The target is competence protein ComFB from Syntrophomonadaceae, possibly a single domain of it: MEYKLCNIAEQLVWQEIDNVLEQKPDACGCDKCRADIAAYALNKVKPQYVVSRKGEVFARTQSLENSFRVGLLVAITEAVEIVTAYPRHE

The starting binder is a nanobody, numbered sequentially along its chain: QVQLVESGGGLVQAGDSLRLSCAASGLTFSNYALGWFRQAPGREREFVASISSSGYTYYGTDSVKGRFAISRDNAKNTMYLQMNSLKPEDTAVYYCAAFSTGGLNVNDPYWGQGTQVTVSS

Structure prediction before any mutation:
Amino acid sequence: MEYKLCNIAEQLVWQEIDNVLEQKPDACGCDKCRADIAAYALNKVKPQYVVSRKGEVFARTQSLENSFRVGLLVAITEAVEIVTAYPRHE
Amino acid sequence: QVQLVESGGGLVQAGDSLRLSCAASGLTFSNYALGWFRQAPGREREFVASISSSGYTYYGTDSVKGRFAISRDNAKNTMYLQMNSLKPEDTAVYYCAAFSTGGLNVNDPYWGQGTQVTVSS
């Protein structure tokens, strides 16, 4: 079995970023802006590193506490605000 | 020494409006993202709405989007939740929360004690 080190907060960011962008029609949703949003948000939360088998990381994100998920959503919302003000997609 | 106090709850009829308030002492809201949560009996605490330090809002479910509006007044150190077109399924204890925007405290917010909202049909 292959094992890898994963930050499951990173997987959760990608699951939630579109939900936040959907409520912000003025925000840019391009690949670069998404990456900037994700990086900003991940630097505002505690990393959630685990050792997991390949393919199991999505199931692990479902076990995260609701307070962490909401804290990450708060960080993503702030990140969208900043990236919308100062886009770097060029 | 940090204290968040909710008010404005009560018993109302379906279709009515309520405005909840959350006032803080021991911290300054202007440096915090804020949120409202609710918990019905026998259910997990549910995210309702959040507002960033700069006023960006996010709503947790389609059922509250368009009916509820979160706002903040940093000068009064107070956050609000305007709840319109209330339904019996909105019955819950409503909690305010303050989240640090400055890093590792995002996972451990300050919580209020809650205010009861009951919507009868």

All structures and binding outcomes described here are computed predictions, and none comes from an experiment.

Trial 1 makes the mutation Tyr58Phe in the binder's CDR2, and predicted binding to the target is essentially unchanged. The tyrosine lies against target Asn19, Val20, Gln23 and Leu73, whereas the phenylalanine meets Val20, Gln23 and Thr77. Farther off, binder Val106 and Asn107 gain hydrogen bonds to the target backbone at Lys44 and Lys46, respectively. The hydroxyl seems dispensable in this setting as long as the aromatic ring remains. The starting design stays the running best.

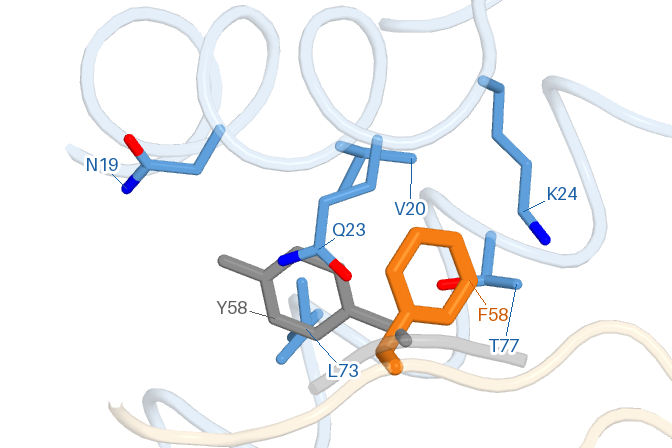
Binder Tyr58Phe, with the old side chain in gray, the new one in orange, and target Asn19, Val20, Gln23, Lys24, Leu73 and Thr77 in blue. Throughout, dashed lines are the polar contacts of just the one model drawn; the text goes by what most predictions agree on, which may be fewer bonds.

In trial 2, Thr57Val within CDR2 has a neutral influence on modelled binding. The backbone hydrogen bond between binder Thr57 and target Lys24 disappears, and the valine only grazes target Gln23. Binder Tyr56 and Asn107 gain hydrogen bonds to the target backbone at Gln23 and Lys46, and contact with target Val45 passes from binder Val106 to Asn107. These small exchanges may offset one another, and the mutation is not kept.

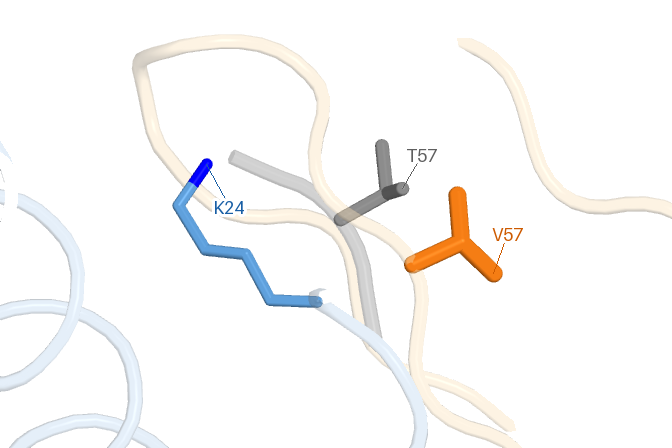
Binder Thr57Val beside target Lys24.

When trial 3 puts Thr101Val into the binder's CDR3, predicted affinity holds. Both side chains rest against target Glu78, and the valine variant adds a backbone hydrogen bond with target Lys44. Binder Asn107 also picks up target Val45 and the backbone of Lys46. Threonine and valine have nearly the same shape, so the result suggests that the hydroxyl contributes little here. Thr101 is retained.

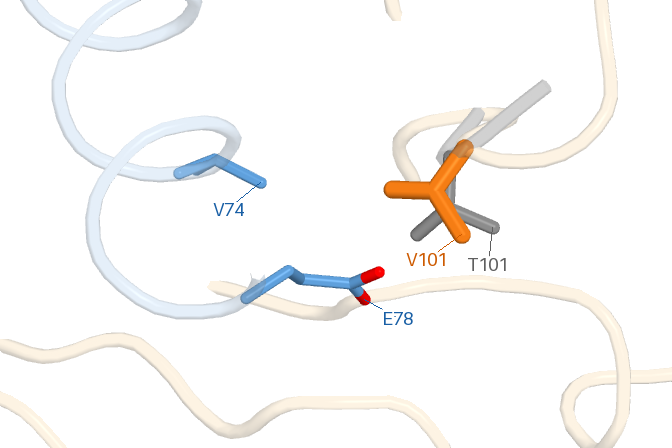
Binder Thr101Val with target Val74 and Glu78.

With Tyr56Phe in CDR2, the binder of trial 4 is expected to bind the target more avidly. The tyrosine contacts target Lys24, Thr77 and Glu81, and the phenylalanine keeps these while reaching Val20, Gln23 and Val80. Binder Phe47 also meets target Leu73, although binder Thr57 loses its backbone bond to target Lys24 and binder Val106 leaves target Val45. A plausible reading is that the less polar ring settles more readily among the target's valines and the carbon-rich parts of their polar neighbours. This design becomes the running best.

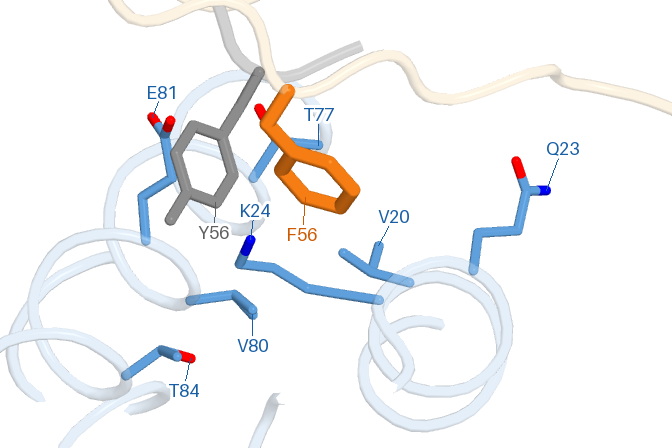
Binder Tyr56Phe among target Val20, Gln23, Lys24, Thr77, Val80 and Glu81.

After Leu104Phe in CDR3, trial 5 shows parity with the running best in computed affinity. The leucine merely brushes target Lys44, and the phenylalanine makes only glancing contact with target Asn43, Lys44 and Val45. This position appears to lie at the rim of the interface, where a larger hydrophobic group finds little to bury itself against. The mutation is set aside.

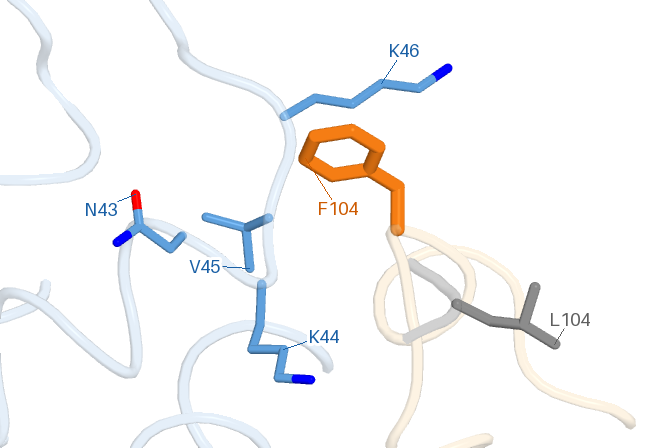
Binder Leu104Phe near target Asn43, Lys44, Val45 and Lys46, with the old binder laid onto the new pose.

In trial 6, Ser54Thr in CDR2 keeps predicted binding steady. In the running best, binder Ser54 touches target Glu81 without the hydrogen bond seen in the starting model, and the threonine forms that bond. Either residue can offer a hydroxyl to the carboxylate, which probably explains why the added methyl group makes little difference. Ser54 stays.

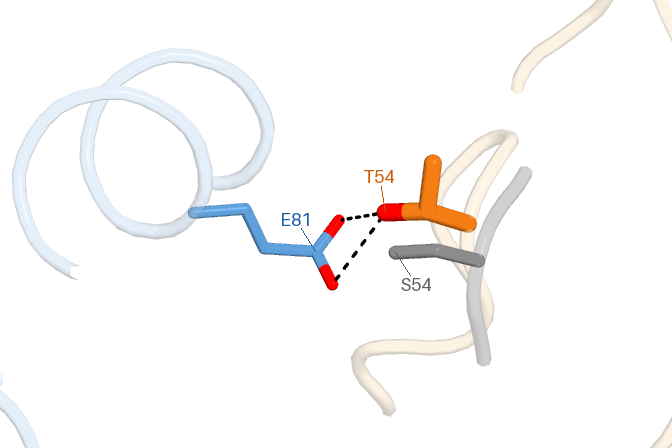
Binder Ser54Thr next to target Glu81.

Computed binding after Asn107Leu, the CDR3 mutation of trial 7, is about the same as before. The asparagine leans on target Phe68 and hydrogen bonds to the target backbone at Lys46 and Phe68. Leucine cannot make these side-chain bonds, but it stays against Phe68 and adds target Gly71. Nonpolar contact may compensate for the lost polar interactions, and the running best does not change.

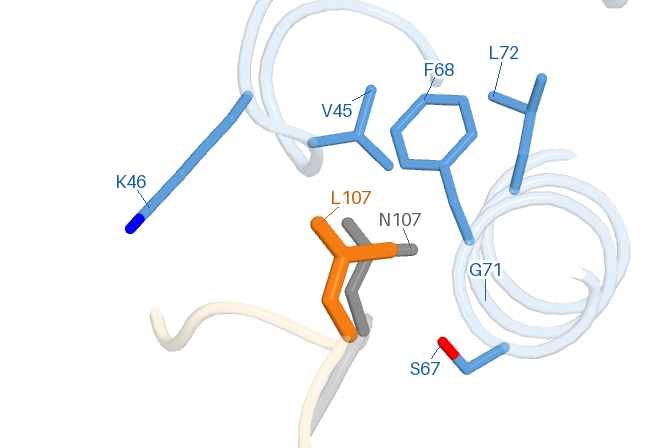
Binder Asn107Leu with target Val45, Lys46, Ser67, Phe68, Gly71 and Leu72.

In trial 8, Ser52Lys within CDR2 is predicted to strongly disfavor binding. The serine hydrogen bonds to target Glu81, but the lysine variant cannot be placed reliably on the target, so its contacts are unknown. Although a lysine might seem a natural partner for glutamate, its long side chain may not fit where a short hydroxyl already reaches the carboxylate. The mutation is discarded.

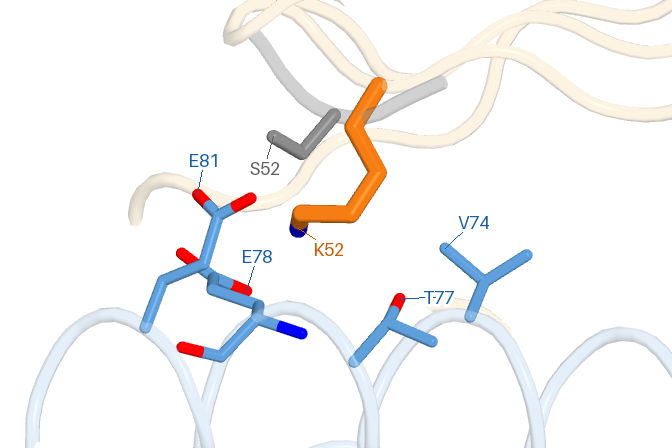
Binder Ser52Lys with target Val74, Thr77, Glu78 and Glu81.

When trial 9 puts Phe99Val into CDR3, predicted affinity rises sharply. Both residues contact target Val70 and Val74, so the local contacts alone do not explain the gain. Elsewhere, binder Ala33 regains contact with target Val74, and binder framework residue Arg45 meets target Asn66 and forms a backbone hydrogen bond with target Arg69. Binder Phe56 gives up target Val80. The smaller side chain may let the nanobody sit more snugly along the target helix while still covering its exposed valines. The new running best carries Tyr56Phe and Phe99Val.

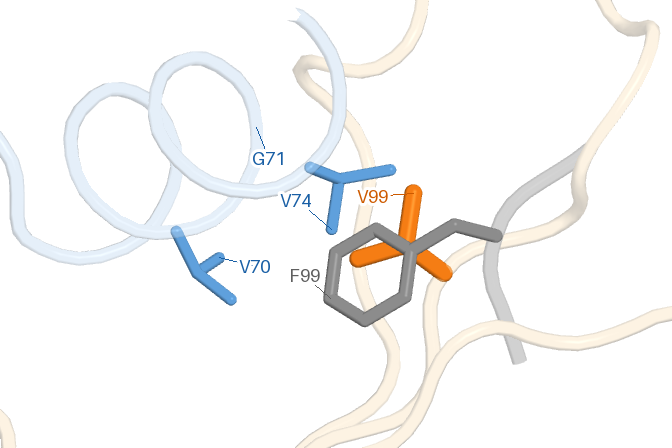
Binder Phe99Val facing target Val70, Gly71 and Val74.

With Val106Ile in CDR3, the binder of trial 10 is expected to bind less avidly. The valine contacts target Lys44, Val45 and Gly71. The isoleucine trades Val45 for target Val74 and Ala75 and forms a main-chain hydrogen bond with Lys44, while the backbone bond between binder Arg45 and target Arg69 is lost. The extra bulk may nudge the binder out of its previous seating, so that a wider local footprint comes at a cost elsewhere. Val106 is retained.

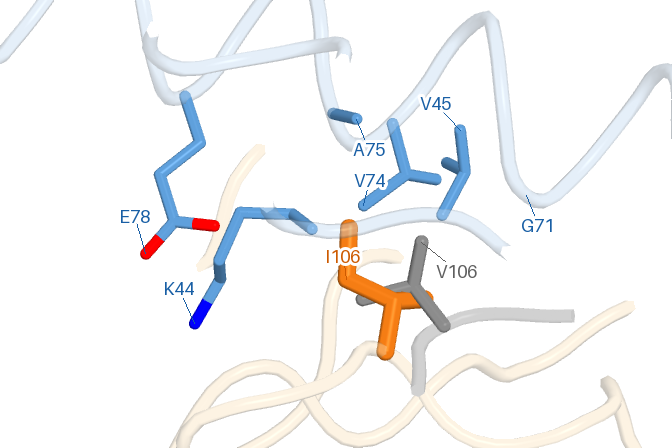
Binder Val106Ile among target Lys44, Val45, Gly71, Val74, Ala75 and Glu78.

After Ala33Trp in CDR1, trial 11 shows a gain in modelled affinity over the running best. Alanine reaches only target Val74, whereas tryptophan spans Val70, Val74 and Thr77. Binder Phe37 gains target Leu73 and binder Val106 gains target Val74, while binder Tyr58 leaves target Thr77 and binder Trp111 loses its hydrogen bond to target Ser67. The broad indole probably helps by covering successive turns of a largely nonpolar helix face. Ala33Trp joins Tyr56Phe and Phe99Val in the running best.

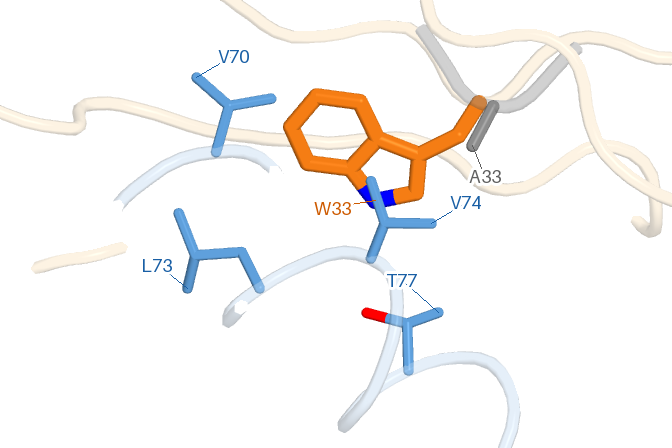
Binder Ala33Trp alongside target Val70, Leu73, Val74 and Thr77.

Trial 12 applies Ser54Thr to this new background, and here the mutation keeps computed binding level. Serine and threonine each hydrogen bond to target Glu81. As in trial 6, these small hydroxyl side chains look interchangeable, and the serine is kept.

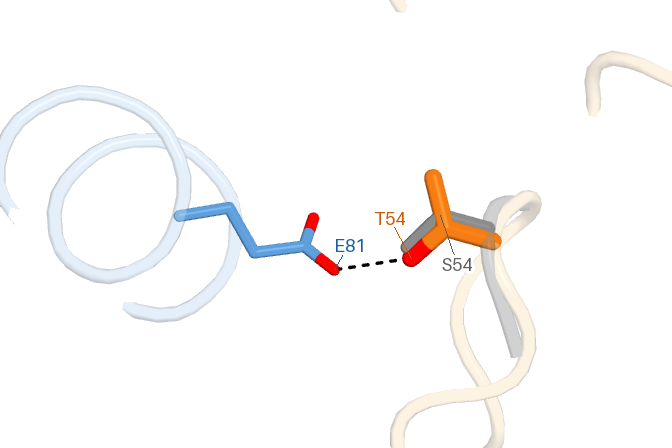
Binder Ser54Thr beside target Glu81.

Trial 13 revisits Leu104Phe, and predicted binding afterward appears unchanged. The leucine now has no consistent contact with the target, and the phenylalanine only skims target Asn43 and Lys44. The intervening mutations do not seem to have given a larger side chain anything to grip here, and Leu104 remains.

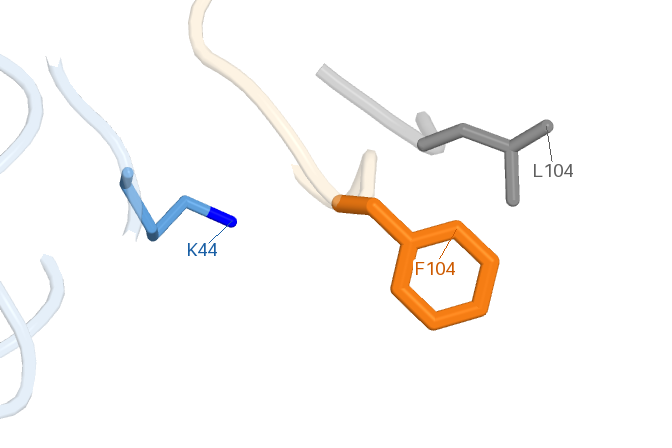
Binder Leu104Phe near target Lys44.

In trial 14, Asn105Pro within CDR3 has no appreciable influence on modelled binding. The asparagine lacks a stable partner on the target, whereas the proline sits against target Val45 and Lys46, and neighbouring binder Leu104 comes into contact with target Lys44. The loop apparently tolerates proline's restricted backbone, but the contacts do not explain why closer engagement brings no benefit. The mutation is not carried forward.

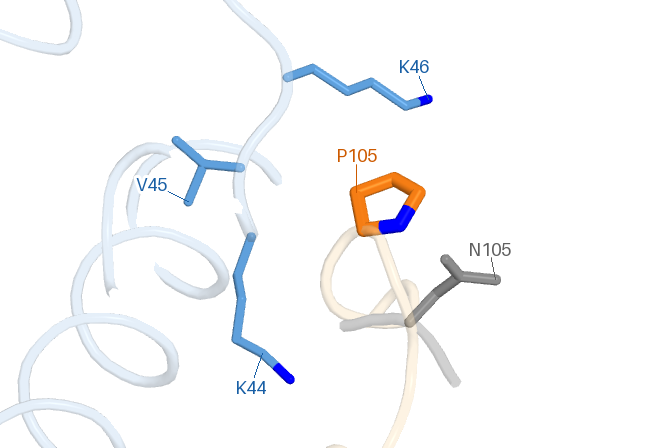
Binder Asn105Pro with target Lys44, Val45 and Lys46.

When trial 15 puts Tyr58Gly into CDR2, predicted affinity falls steeply. In the running best, the tyrosine hydrogen bonds to target Glu16 and lies across Glu16, Asn19, Val20 and Gln23. Glycine leaves only a faint contact with Gln23, and binder Glu44 loses its hydrogen bond to target Ser63. New interactions of binder Phe56, Tyr59 and Trp111, with target Gln23, Asn19 and Ser67 respectively, do not make up the difference. Removing the ring probably uncovers this stretch of target helix and may also loosen the binder backbone. Tyr58 stays.

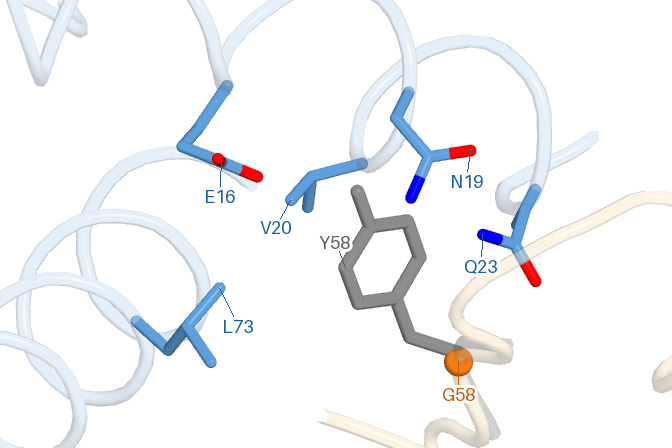
Binder Tyr58Gly opposite target Glu16, Asn19, Val20, Gln23 and Leu73.

With Phe56Leu in CDR2, the binder of trial 16 is expected to hold the target less tightly. Leucine preserves the contacts with target Lys24, Thr77 and Glu81 but loses Val20. The tyrosine replaced in trial 4 also lacked that contact, so the advantage of phenylalanine may lie in combining a nonpolar tip with enough reach to meet this valine. Phe56 is retained.

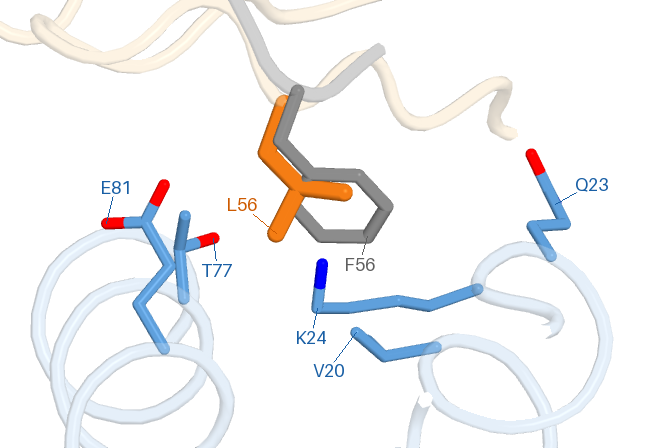
Binder Phe56Leu among target Val20, Gln23, Lys24, Thr77 and Glu81.

In trial 17, Ser52Thr in CDR2 keeps predicted binding steady. Threonine preserves the hydrogen bond to target Glu81 and adds close contact with Thr77 and Glu81. Binder Trp33 switches from nonpolar contact to a hydrogen bond with target Thr77, which binder Tyr58 now touches too. Together with the lysine result, this suggests that the site accepts an extra methyl group provided the side chain stays short and keeps its hydroxyl. The running best is unchanged.

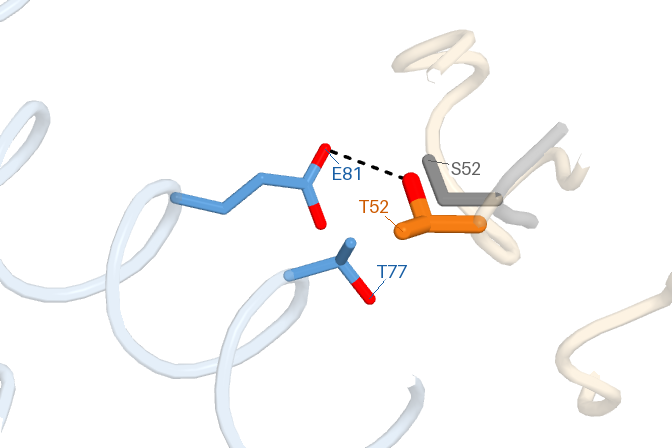
Binder Ser52Thr next to target Thr77 and Glu81.

Computed binding after Tyr58His, the CDR2 mutation of trial 18, is reduced. Histidine hydrogen bonds to target Glu16 and Asn19 and still meets Val20 and Gln23, while binder Phe56 gains target Gln23. However, it no longer lies against Glu16 and Asn19 as the tyrosine does. Phenylalanine is tolerated here on the starting background and glycine is very costly, so a broad, mostly nonpolar ring seems to matter more than added hydrogen bonding. The mutation is dropped.

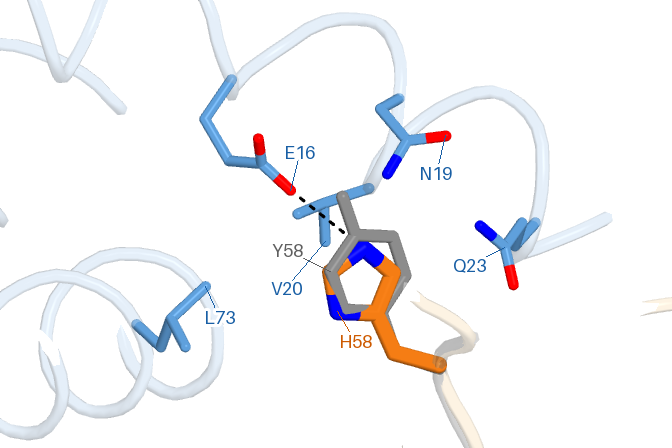
Binder Tyr58His with target Glu16, Asn19, Val20, Gln23 and Leu73.

The best design overall is that of trial 11, which carries Ala33Trp, Tyr56Phe and Phe99Val. Its interface is modelled with confidence, and it is predicted to bind far better than the starting nanobody.

Its sequence is: QVQLVESGGGLVQAGDSLRLSCAASGLTFSNYWLGWFRQAPGREREFVASISSSGFTYYGTDSVKGRFAISRDNAKNTMYLQMNSLKPEDTAVYYCAAVSTGGLNVNDPYWGQGTQVTVSS

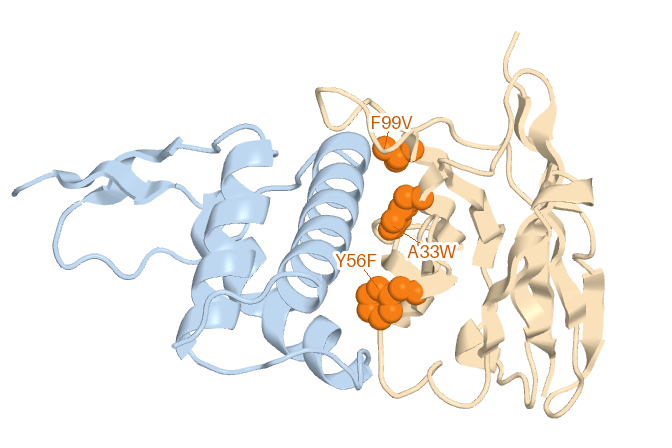
The whole final complex, with the target in pale blue, the binder in pale orange, and the side chains introduced by Ala33Trp, Tyr56Phe and Phe99Val as orange spheres.

The predictions favor a binder that covers the target's helical face at Val70, Leu73, Val74 and Thr77 with hydrophobic side chains of well-matched size. On the binder, this means a large tryptophan at position 33 and compact valines at 99 and 106, supported by framework Phe37, Phe47 and Trp111 and by Pro109 in CDR3. The tryptophan is tested only alongside Val99, so its benefit may depend on that smaller residue. The framework also supplies polar contacts: binder Glu44 hydrogen bonds to target Ser63 and forms a salt bridge with target Arg69, which also shares a backbone hydrogen bond with binder Arg45.

In the binder's CDR2, the predictions favor phenylalanine at 56, bridging target Val20 and Lys24 to Thr77 and Glu81, and a tyrosine or similar ring at 58, lying over the target helix from Glu16 to Gln23. Short hydroxyl side chains at binder positions 52 and 54 suit target Glu81. The substitutions tried at binder positions 57, 101, 104, 105 and 107 make little predicted difference, even when they add contacts. The choices to avoid in the binder, according to the models, are lysine at 52, tyrosine or leucine at 56, glycine or histidine at 58, and the extra bulk of phenylalanine at 99 or isoleucine at 106.